The target is a CBS domain-containing protein from Desulfobacterales, and the sequence shown may be just one domain of it. The binder is a nanobody of 120 residues. All structures and outcomes here are computed predictions, and none comes from an experiment.

Target sequence: MESCKVKTVLMPFSSGVSLDYAVTPEDRLTHAVQLMLLYGINRIAVVKNGHPMGIVRLDDALEKLGLKKYV

Starting nanobody: QVKLQQSGGGLVQPGGSLRLSCAASESIFSFLLVGWYRQAPGNQRELVATIFFNGDLKYADSVKGRFTISRDNAKNTVYLQMNNLEPGDTAVYYCNLRRLTRDGYLNSYWGQGTQVTVSS

In silico complex, binder last:
């Protein structure tokens, strides 16, 4: 699960998501969660080669990683 | 409601050491992020050190090799060991804990602040 990639929980892009913080589809999902926690955000943009690909939701990422028991 | 109680600050000479403590009223394992921030007069609050849910650590570049974050789960306490202190470390230090609510919001809880002063 720690080797899980952002692309495994990629969701379509939605309005209201800042592009100030972004990850790539190939980044580790734990990295995306860490950034969201550091910045206090619950969605983070996914960008590849300058092109928006979608978002990751913190809730979905935590569930994929088996971390929802913290809630 | 989470209550955080900080202790361990004070006045120290350059090169000295201090250990900061932050005791939580709940298990610190219920938090996805625990850490320390600091704020000097006239500056924005900045990250000093954090422990993530998976055990990974993050330090500000300015404190790497001098500061160590740790936790004691039995005491529900987060620590910051500060060695080789410099005048630039003078600030109010705050512990910060973050967790997800049932409704999916990320809540942030802050300690009351502890003054650290490194004499010049």
């Amino acid at each position: 699960m720690e080797s899980c990639k952002v692309k495994t929980v990629l969701m379509p892009f939605s309005s209201g998501v800042s592009l100030d913080y972004a990850v790539t589809p190939e980044d580790r999902l734990t990295h995306a969660v860490q950034l969201m926690l550091l910045y206090g955000i619950n969605r983070i943009a996914v960008v590849k080669n300058g092109h928006p690909m979608g978002i990751v939701r913190l809730d979905d990422a935590l569930e994929k990683l088996g971390l929802k028991k913290y809630v | 409601q989470v209550k955080l109680q900080q202790s361990g600050g004070g006045l120290v000479q350059p090169g000295g050491s201090l250990r900061l403590s932050c005791a939580a009223s709940e298990s610190i394992f219920s938090f996805l992020l625990v850490g320390w921030y600091r704020q000097a007069p006239g500056n924005q609050r900045e990250l000093v050190a954090t422990i993530f849910f998976n055990g990974d650590l993050k330090y500000a570049d300015s404190v790497k090799g001098r500061f160590t974050i740790s936790r004691d789960n039995a005491k529900n306490t987060v620590y910051l060991q500060m060695n080789n202190l410099e005048p630039g470390d003078t600030a109010v230090y705050y512990c910060n804990l973050r967790r997800l609510t049932r409704d999916g919001y990320l809540n942030s809880y802050w300690g009351q602040g502890t003054q650290v002063t490194v004499s010049s």

Residues are numbered sequentially along each chain, not by an antibody scheme. The site is largely helical. It includes the target's hydrophobic Leu37 and Leu38, the polar Gln34 beside them, and Leu62, Leu67, Tyr70 and Val71 toward the end of the chain. All three nanobody loops, CDR1, CDR2 and CDR3, reach this surface. Each mutant is made from the running best, initially the starting nanobody, and compared with it.

## Positions 29, 52 and 54

Q: What happens with F29S in CDR1 and F52L and N54G in CDR2?

A: The calculation strongly disfavors this mutant, so the start remains the running best. In the start, binder Phe52 rests against target Gln34 and Leu38, binder Asn54 hydrogen-bonds to that glutamine, and binder Phe29 only grazes target Tyr70. The mutant cannot be placed reliably on the target. Losing both an aromatic ring and an amide around Gln34 is a plausible cause.

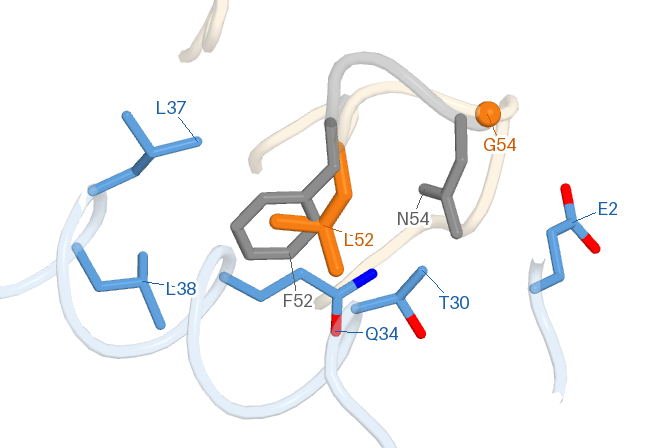
F52L and N54G laid onto the earlier pose, with old side chains gray, new ones orange, and target Glu2, Thr30, Gln34, Leu37 and Leu38 blue. These views use one predicted model apiece and draw its polar contacts as dashes; a bond that most other predictions lack is treated as absent in the text.

## Positions 52 and 98

Q: How does F52N fare together with R98W in CDR3?

A: It is heavily disfavored and set aside. Binder Arg98 hydrogen-bonds to the backbone of target Leu37 and Leu38, an arrangement that a rigid tryptophan is unlikely to copy, while asparagine at 52 gives up the ring's hydrophobic surface. No dependable pose emerges, and either change could be responsible.

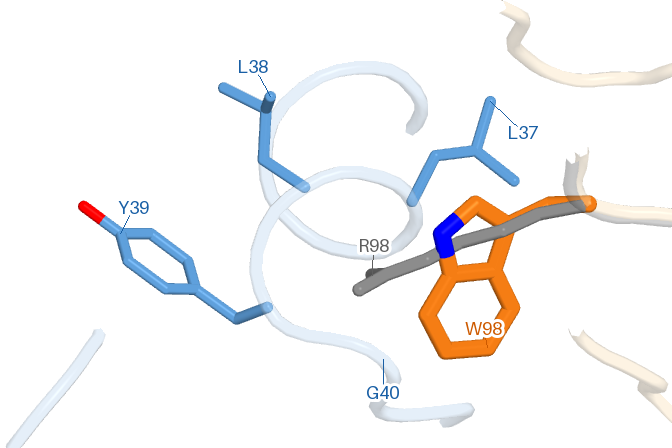
R98W laid onto the earlier pose, beside target Leu37, Leu38, Tyr39 and Gly40.

## Positions 34, 53 and 101

Q: What about one change per loop, V34L, F53W and T101S?

A: The calculation favors the trio, which becomes the running best. Binder Trp53 covers the same target residues as phenylalanine did (Thr30, Val33, Gln34, Leu37 and Leu67), perhaps more fully with its larger ring. Binder position 34 makes no lasting contact before or after, and 101 still only brushes target Val71. Elsewhere, binder Leu100 gains target Lys68. No single change can be credited.

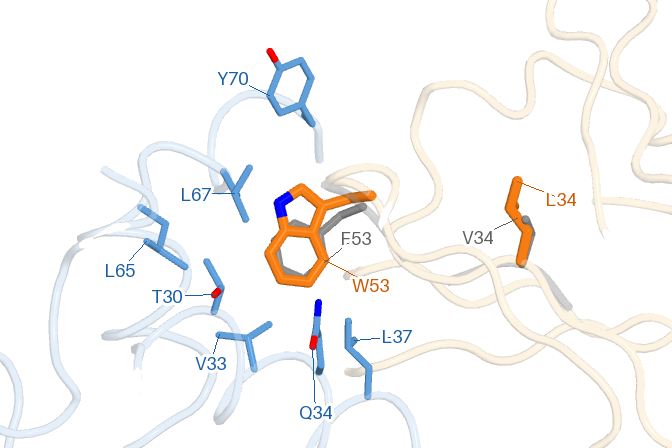
F53W and V34L, with target residues including Thr30, Val33, Gln34, Leu37 and Leu67.

## Position 29

Q: What does F29S do alone?

A: It is favored and carried forward. Serine skims target Tyr70 just as phenylalanine did, so the contacts do not explain the gain. The result does suggest that the first mutant's trouble lay in its CDR2 changes.

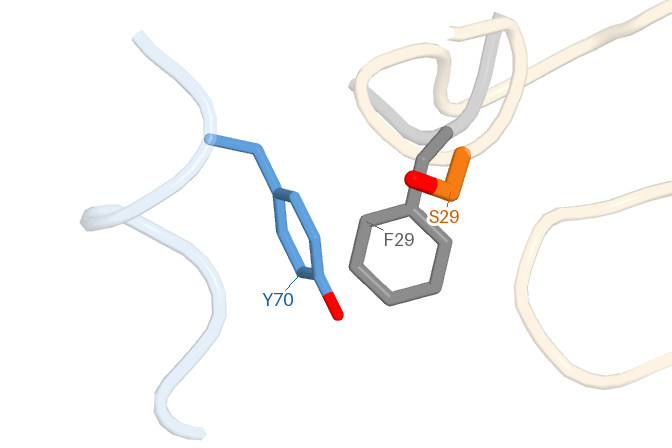
F29S beside target Tyr70.

## Positions 52 and 107

Q: How does the calculation treat F52L with N107E in CDR3?

A: It disfavors them sharply, and neither is kept. Leucine at 52 holds on to target Gln34 but loses Leu38. Binder Asn54 also loses its hydrogen bond, and binder Leu106 leaves target Leu37. New contacts, from binder Thr50 to target Leu38 and from the Leu106 backbone to target Asn42, evidently do not compensate. Position 107 has no stable contact either way, so the missing ring is the likelier cause, though the new charge may matter.

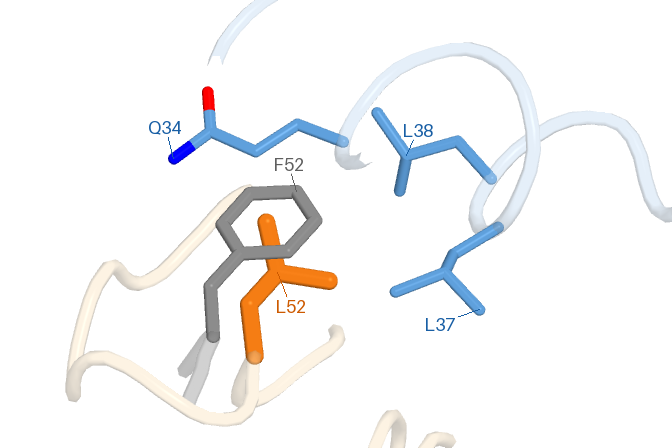
F52L with target Gln34, Leu37 and Leu38.

## Positions 52 and 106

Q: What comes of pairing F52S with L106I in CDR3?

A: The pair is disfavored, and the running best stands. Binder Ser52 touches and hydrogen-bonds to target Gln34 but falls short of Leu38. Binder Ile106 keeps leucine's contacts with target Leu37 and Gly40 and adds Ile41 and Leu58. The loss of the ring seems to outweigh these additions.

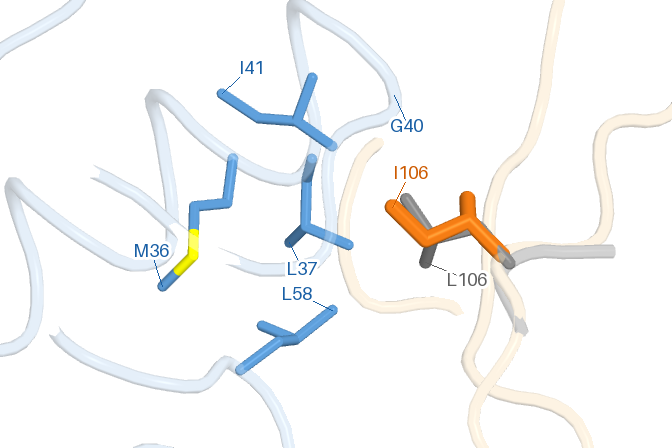
L106I with target Met36, Leu37, Gly40, Ile41 and Leu58.

## Positions 32 and 106

Q: And if L106I comes with L32N in CDR1?

A: This mutant is also disfavored and dropped. Binder Ile106 again reaches target Leu58. However, binder Leu32 lay against target Leu37 and Leu62, and asparagine retains only the first, while binder Leu100 loses target Val71. A polar amide is probably ill suited to the space between two leucines.

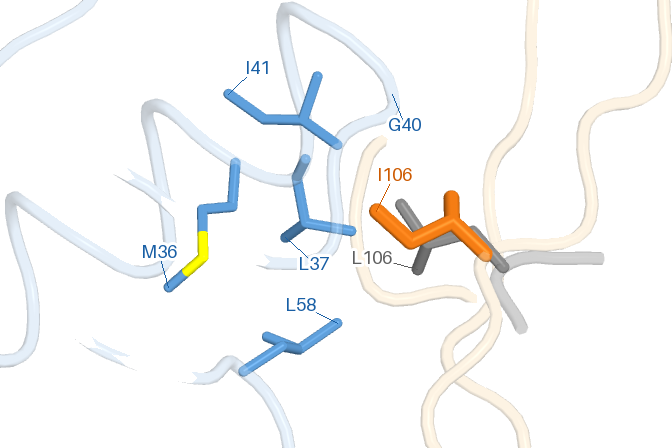
L106I among target Met36, Leu37, Gly40, Ile41 and Leu58.

## Position 30

Q: What is the effect of S30I in CDR1?

A: The calculation is essentially indifferent, so serine stays. Binder Ser30 has only a glancing contact with target Tyr70, and isoleucine makes no steady one. A hydrophobic side chain presumably offers little where it finds nothing to cover.

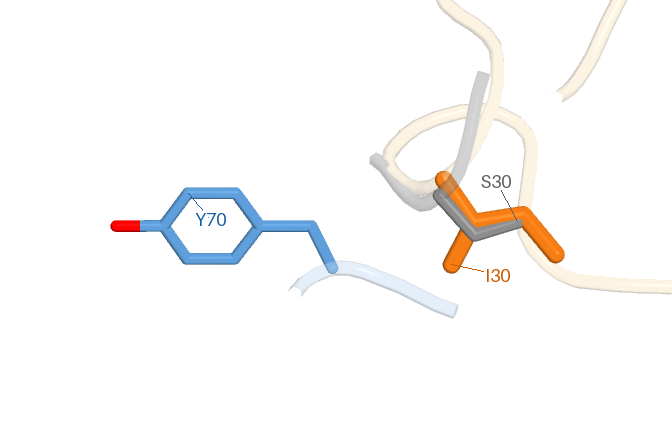
S30I with target Tyr70.

## Positions 29, 33 and 53

Q: How do S29G and L33I in CDR1 fare with W53Y in CDR2?

A: They are disfavored by a wide margin and discarded. Binder Leu33 sat on target Leu37 and Leu38, whereas Ile33, like Gly29, has no lasting contact. Binder Tyr53 merely grazes target Leu37, in place of tryptophan's broad coverage. The pose shifts, the Asn54 hydrogen bond goes, and binder Leu100 leaves target Leu62 and Val71. Branching at 33 or a hydroxyl at 53 may fit this hydrophobic patch badly, but their effects cannot be separated.

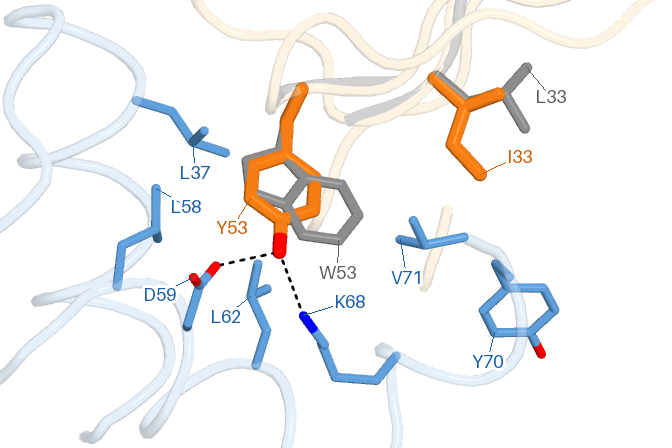
W53Y and L33I, with the old binder laid onto the new pose and target residues including Leu37, Leu62, Tyr70 and Val71.

## Positions 29 and 98

Q: What follows from S29G with R98A?

A: The calculation disfavors the combination, leaving the running best unchanged. Binder Gly29 still brushes target Tyr70, but Ala98 cannot make arginine's hydrogen bonds to the backbone of target Leu37 and Leu38. Their loss is the likely cost, despite a new contact between binder Thr50 and target Leu38.

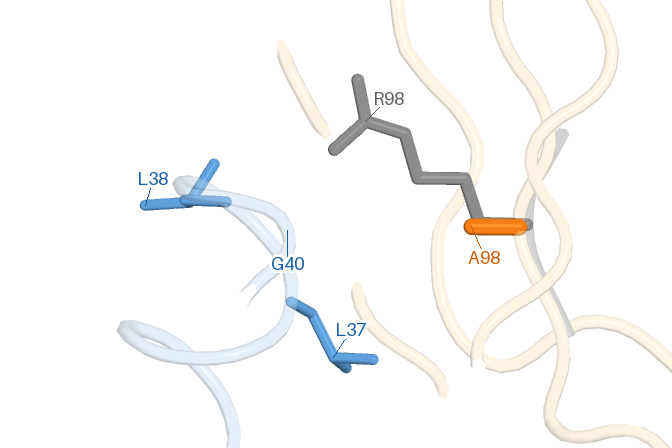
R98A with target Leu37, Leu38 and Gly40.

## Positions 33 and 100

Q: Where does L33V with L100Y in CDR3 leave the design?

A: It comes out about level and is not adopted. Binder Tyr100 keeps leucine's contacts with target Leu62, Lys68 and Val71, adds Leu58 and Asp59, and hydrogen-bonds to the aspartate. The shorter binder Val33 keeps target Leu37 but loses Leu38. A gain and a loss may cancel, or both may be small.

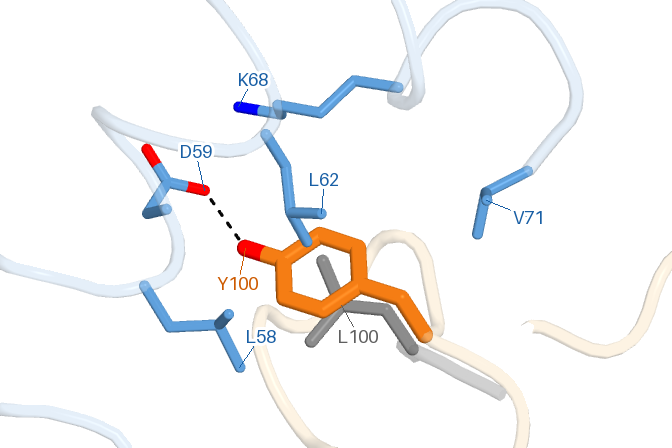
L100Y with target Leu58, Asp59, Leu62, Lys68 and Val71.

## Positions 56 and 58

Q: What if D56L and K58L replace two charges in CDR2?

A: The mutant is strongly disfavored, and both charges stay. Leucine at binder position 58 still meets target Leu38, as lysine did. At 56, leucine cannot make aspartate's hydrogen bond and scarcely reaches target Gln34. Binder Asn54 loses its bond to that glutamine too, and binder Leu100 loses target Val71. The glutamine's amide appears to need polar partners.

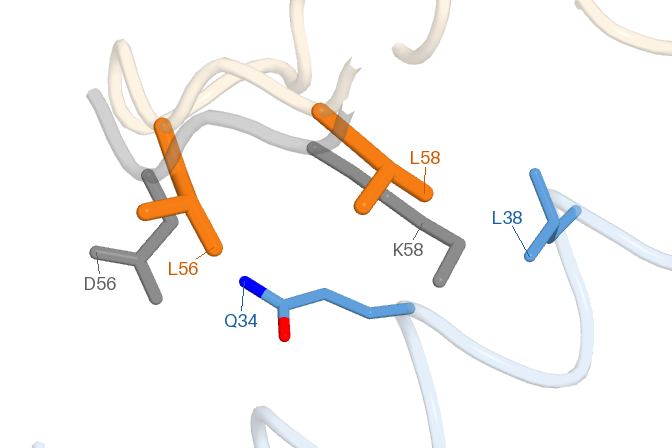
K58L and D56L with target Gln34 and Leu38.

## Positions 32, 52 and 54

Q: What is the outcome of L32W, F52T and N54H?

A: The calculation disfavors them heavily, and none is retained. Without a trustworthy pose, the new contacts are unknown. Tryptophan may crowd the space by target Leu37 and Leu62, while the other changes may disturb the packing and hydrogen bonding at target Gln34.

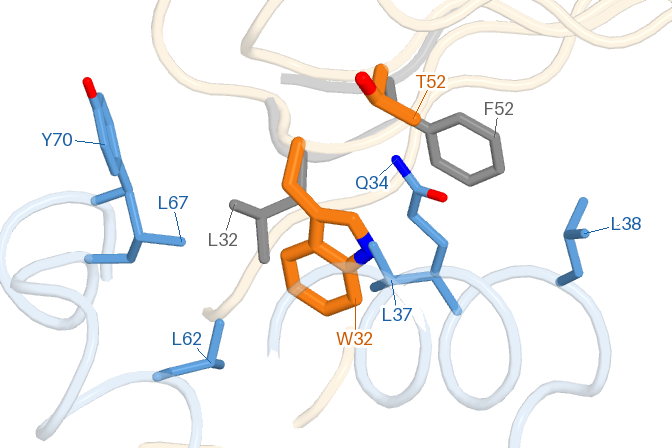
L32W and F52T laid onto the earlier pose, with target residues including Gln34, Leu37, Leu38 and Leu62.

## Positions 53 and 100

Q: How does the reversal W53F fare alongside L100I?

A: It is neither favored nor disfavored, so the running best holds. Binder Phe53 touches the same target residues as tryptophan. Binder Ile100 keeps target Leu62 and trades Lys68 and Val71 for Leu58. Either ring seems acceptable at 53, which cautions against crediting tryptophan alone for the earlier gain.

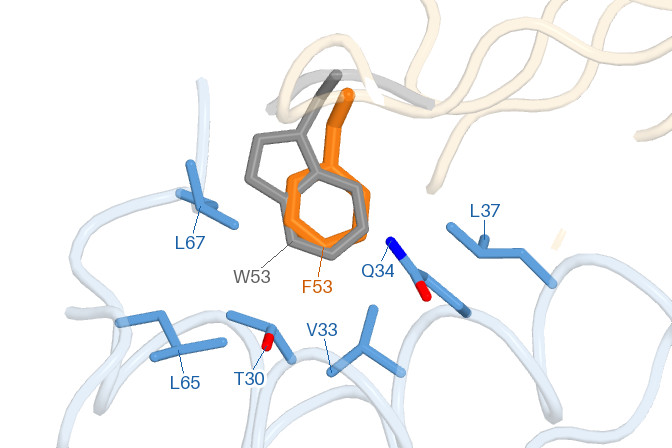
W53F with target Thr30, Val33, Gln34, Leu37, Leu65 and Leu67.

## Positions 32 and 100

Q: What do two methionines, L32M and L100M, do?

A: Together they are favored, and both enter the running best. Binder Met32 keeps target Leu37 and Leu62 and reaches Tyr70, a contact that leucine had in the start but has since lost. Binder Met100 keeps target Leu62 and Val71 and exchanges Lys68 for Leu58 and Asp59. Long, flexible side chains may follow this surface more closely than branched ones.

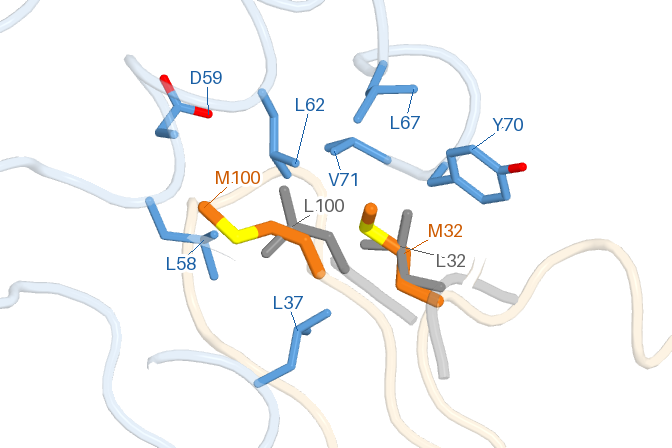
L100M and L32M, with target residues including Leu37, Leu58, Asp59, Leu62 and Tyr70.

## Positions 56 and 102

Q: What happens when D56N joins R102T in CDR3?

A: The calculation disfavors this mutant, and it goes no further. Binder Asn56 preserves the hydrogen bond to target Gln34, and binder Thr102 settles against target Val71, which arginine only skimmed. Binder Leu106 gains target Leu58, while binder Leu33 loses target Leu38. That loss or the removed charges might matter, but the contacts give no clear explanation.

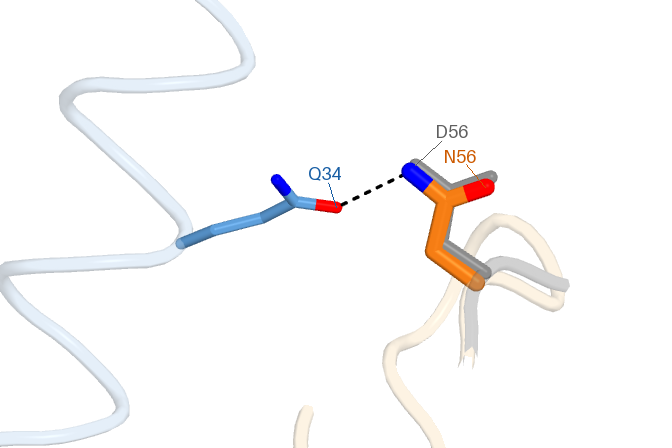
D56N with target Gln34.

## Positions 30 and 100

Q: How does S30R do with the reversal M100L?

A: The result is roughly a tie, and the running best is retained. Binder Arg30 grazes target Tyr70 as serine did. Binder Leu100 loses target Asp59 but holds Leu58, Leu62 and Val71. This hints that Met32 matters more than Met100, although the accompanying change leaves that uncertain.

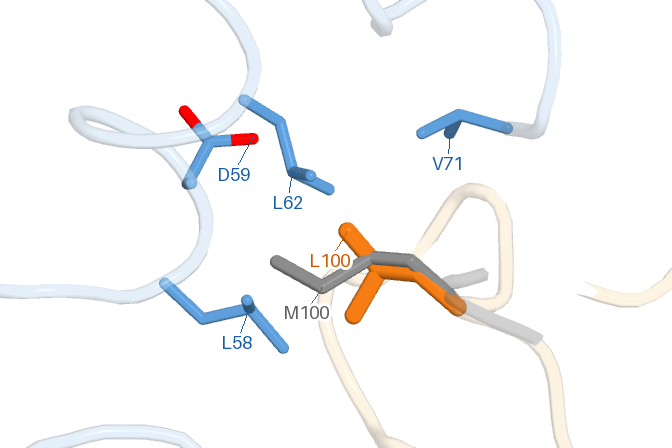
M100L with target Leu58, Asp59, Leu62 and Val71.

## Positions 52, 54 and 56

Q: What about F52G, N54R and D56E, all in CDR2?

A: The set is strongly disfavored and left behind. No reliable pose is found. All three original side chains meet target Gln34, so removing the ring and lengthening both hydrogen-bonding partners probably dismantles that cluster.

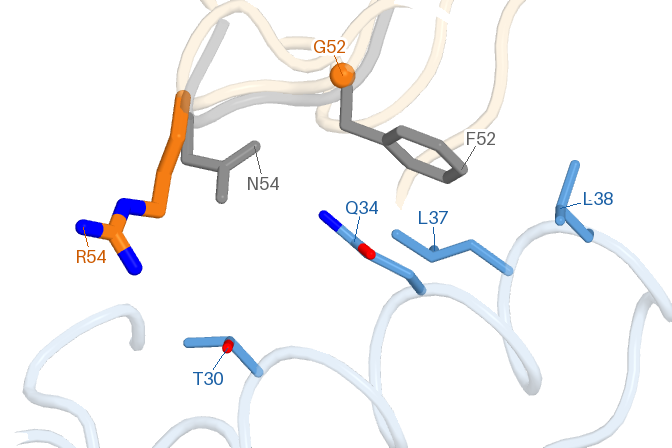
F52G and N54R laid onto the earlier pose, with target Thr30, Gln34, Leu37 and Leu38.

## Positions 29 and 106

Q: How does S29E fare with L106I?

A: The calculation favors the pair, and both are kept. Binder Glu29, like serine, only brushes target Tyr70. Binder Ile106 adds target Ile41 and Leu58 to Leu37 and Gly40. Its wider packing may help here and may have been outweighed earlier by F52S and L32N, but the glutamate could also contribute.

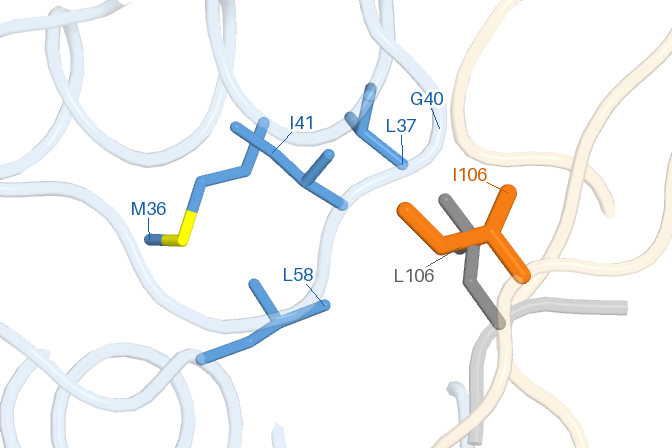
L106I with target Met36, Leu37, Gly40, Ile41 and Leu58.

## The overall best

This last mutant is the overall best. It carries F29E, L32M, V34L, F53W, L100M, T101S and L106I. The calculation favors it greatly over the start and predicts its interface with confidence.

Final nanobody: QVKLQQSGGGLVQPGGSLRLSCAASESIESFMLLGWYRQAPGNQRELVATIFWNGDLKYADSVKGRFTISRDNAKNTVYLQMNNLEPGDTAVYYCNLRRMSRDGYINSYWGQGTQVTVSS

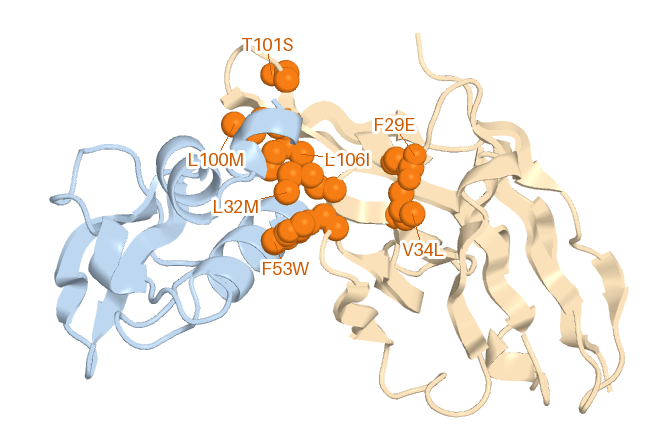
The whole final complex, with the target pale blue, the binder pale orange, and side chains that differ from the start as orange spheres.

## What this target wants

The predictions favor hydrophobic cover around target Leu37 and Leu38, supplied by binder Met32, Leu33, Phe52, Ile106 and tryptophan or phenylalanine at 53. They also favor specific polar partners: binder Asn54 and Asp56 for target Gln34, and binder Arg98 for the backbone of the two leucines. The final model also has a backbone hydrogen bond from binder Gly104 to target Asn42.

Binder position 100, facing target Leu62, appears to accept several sizeable, mostly nonpolar side chains. At the rim, position 30 is tolerant, and the favored designs move from phenylalanine to serine or glutamate at 29.

Above all, the predictions argue against replacing binder Phe52, since every mutant lacking it is disfavored, though each carries other changes. With the same caution, they advise against disturbing Asn54, Asp56 or Arg98, placing asparagine or tryptophan at 32, or combining Ile33 with Tyr53. Extra contacts elsewhere do not rescue predicted binding in the mutants that give up this central packing or these hydrogen bonds.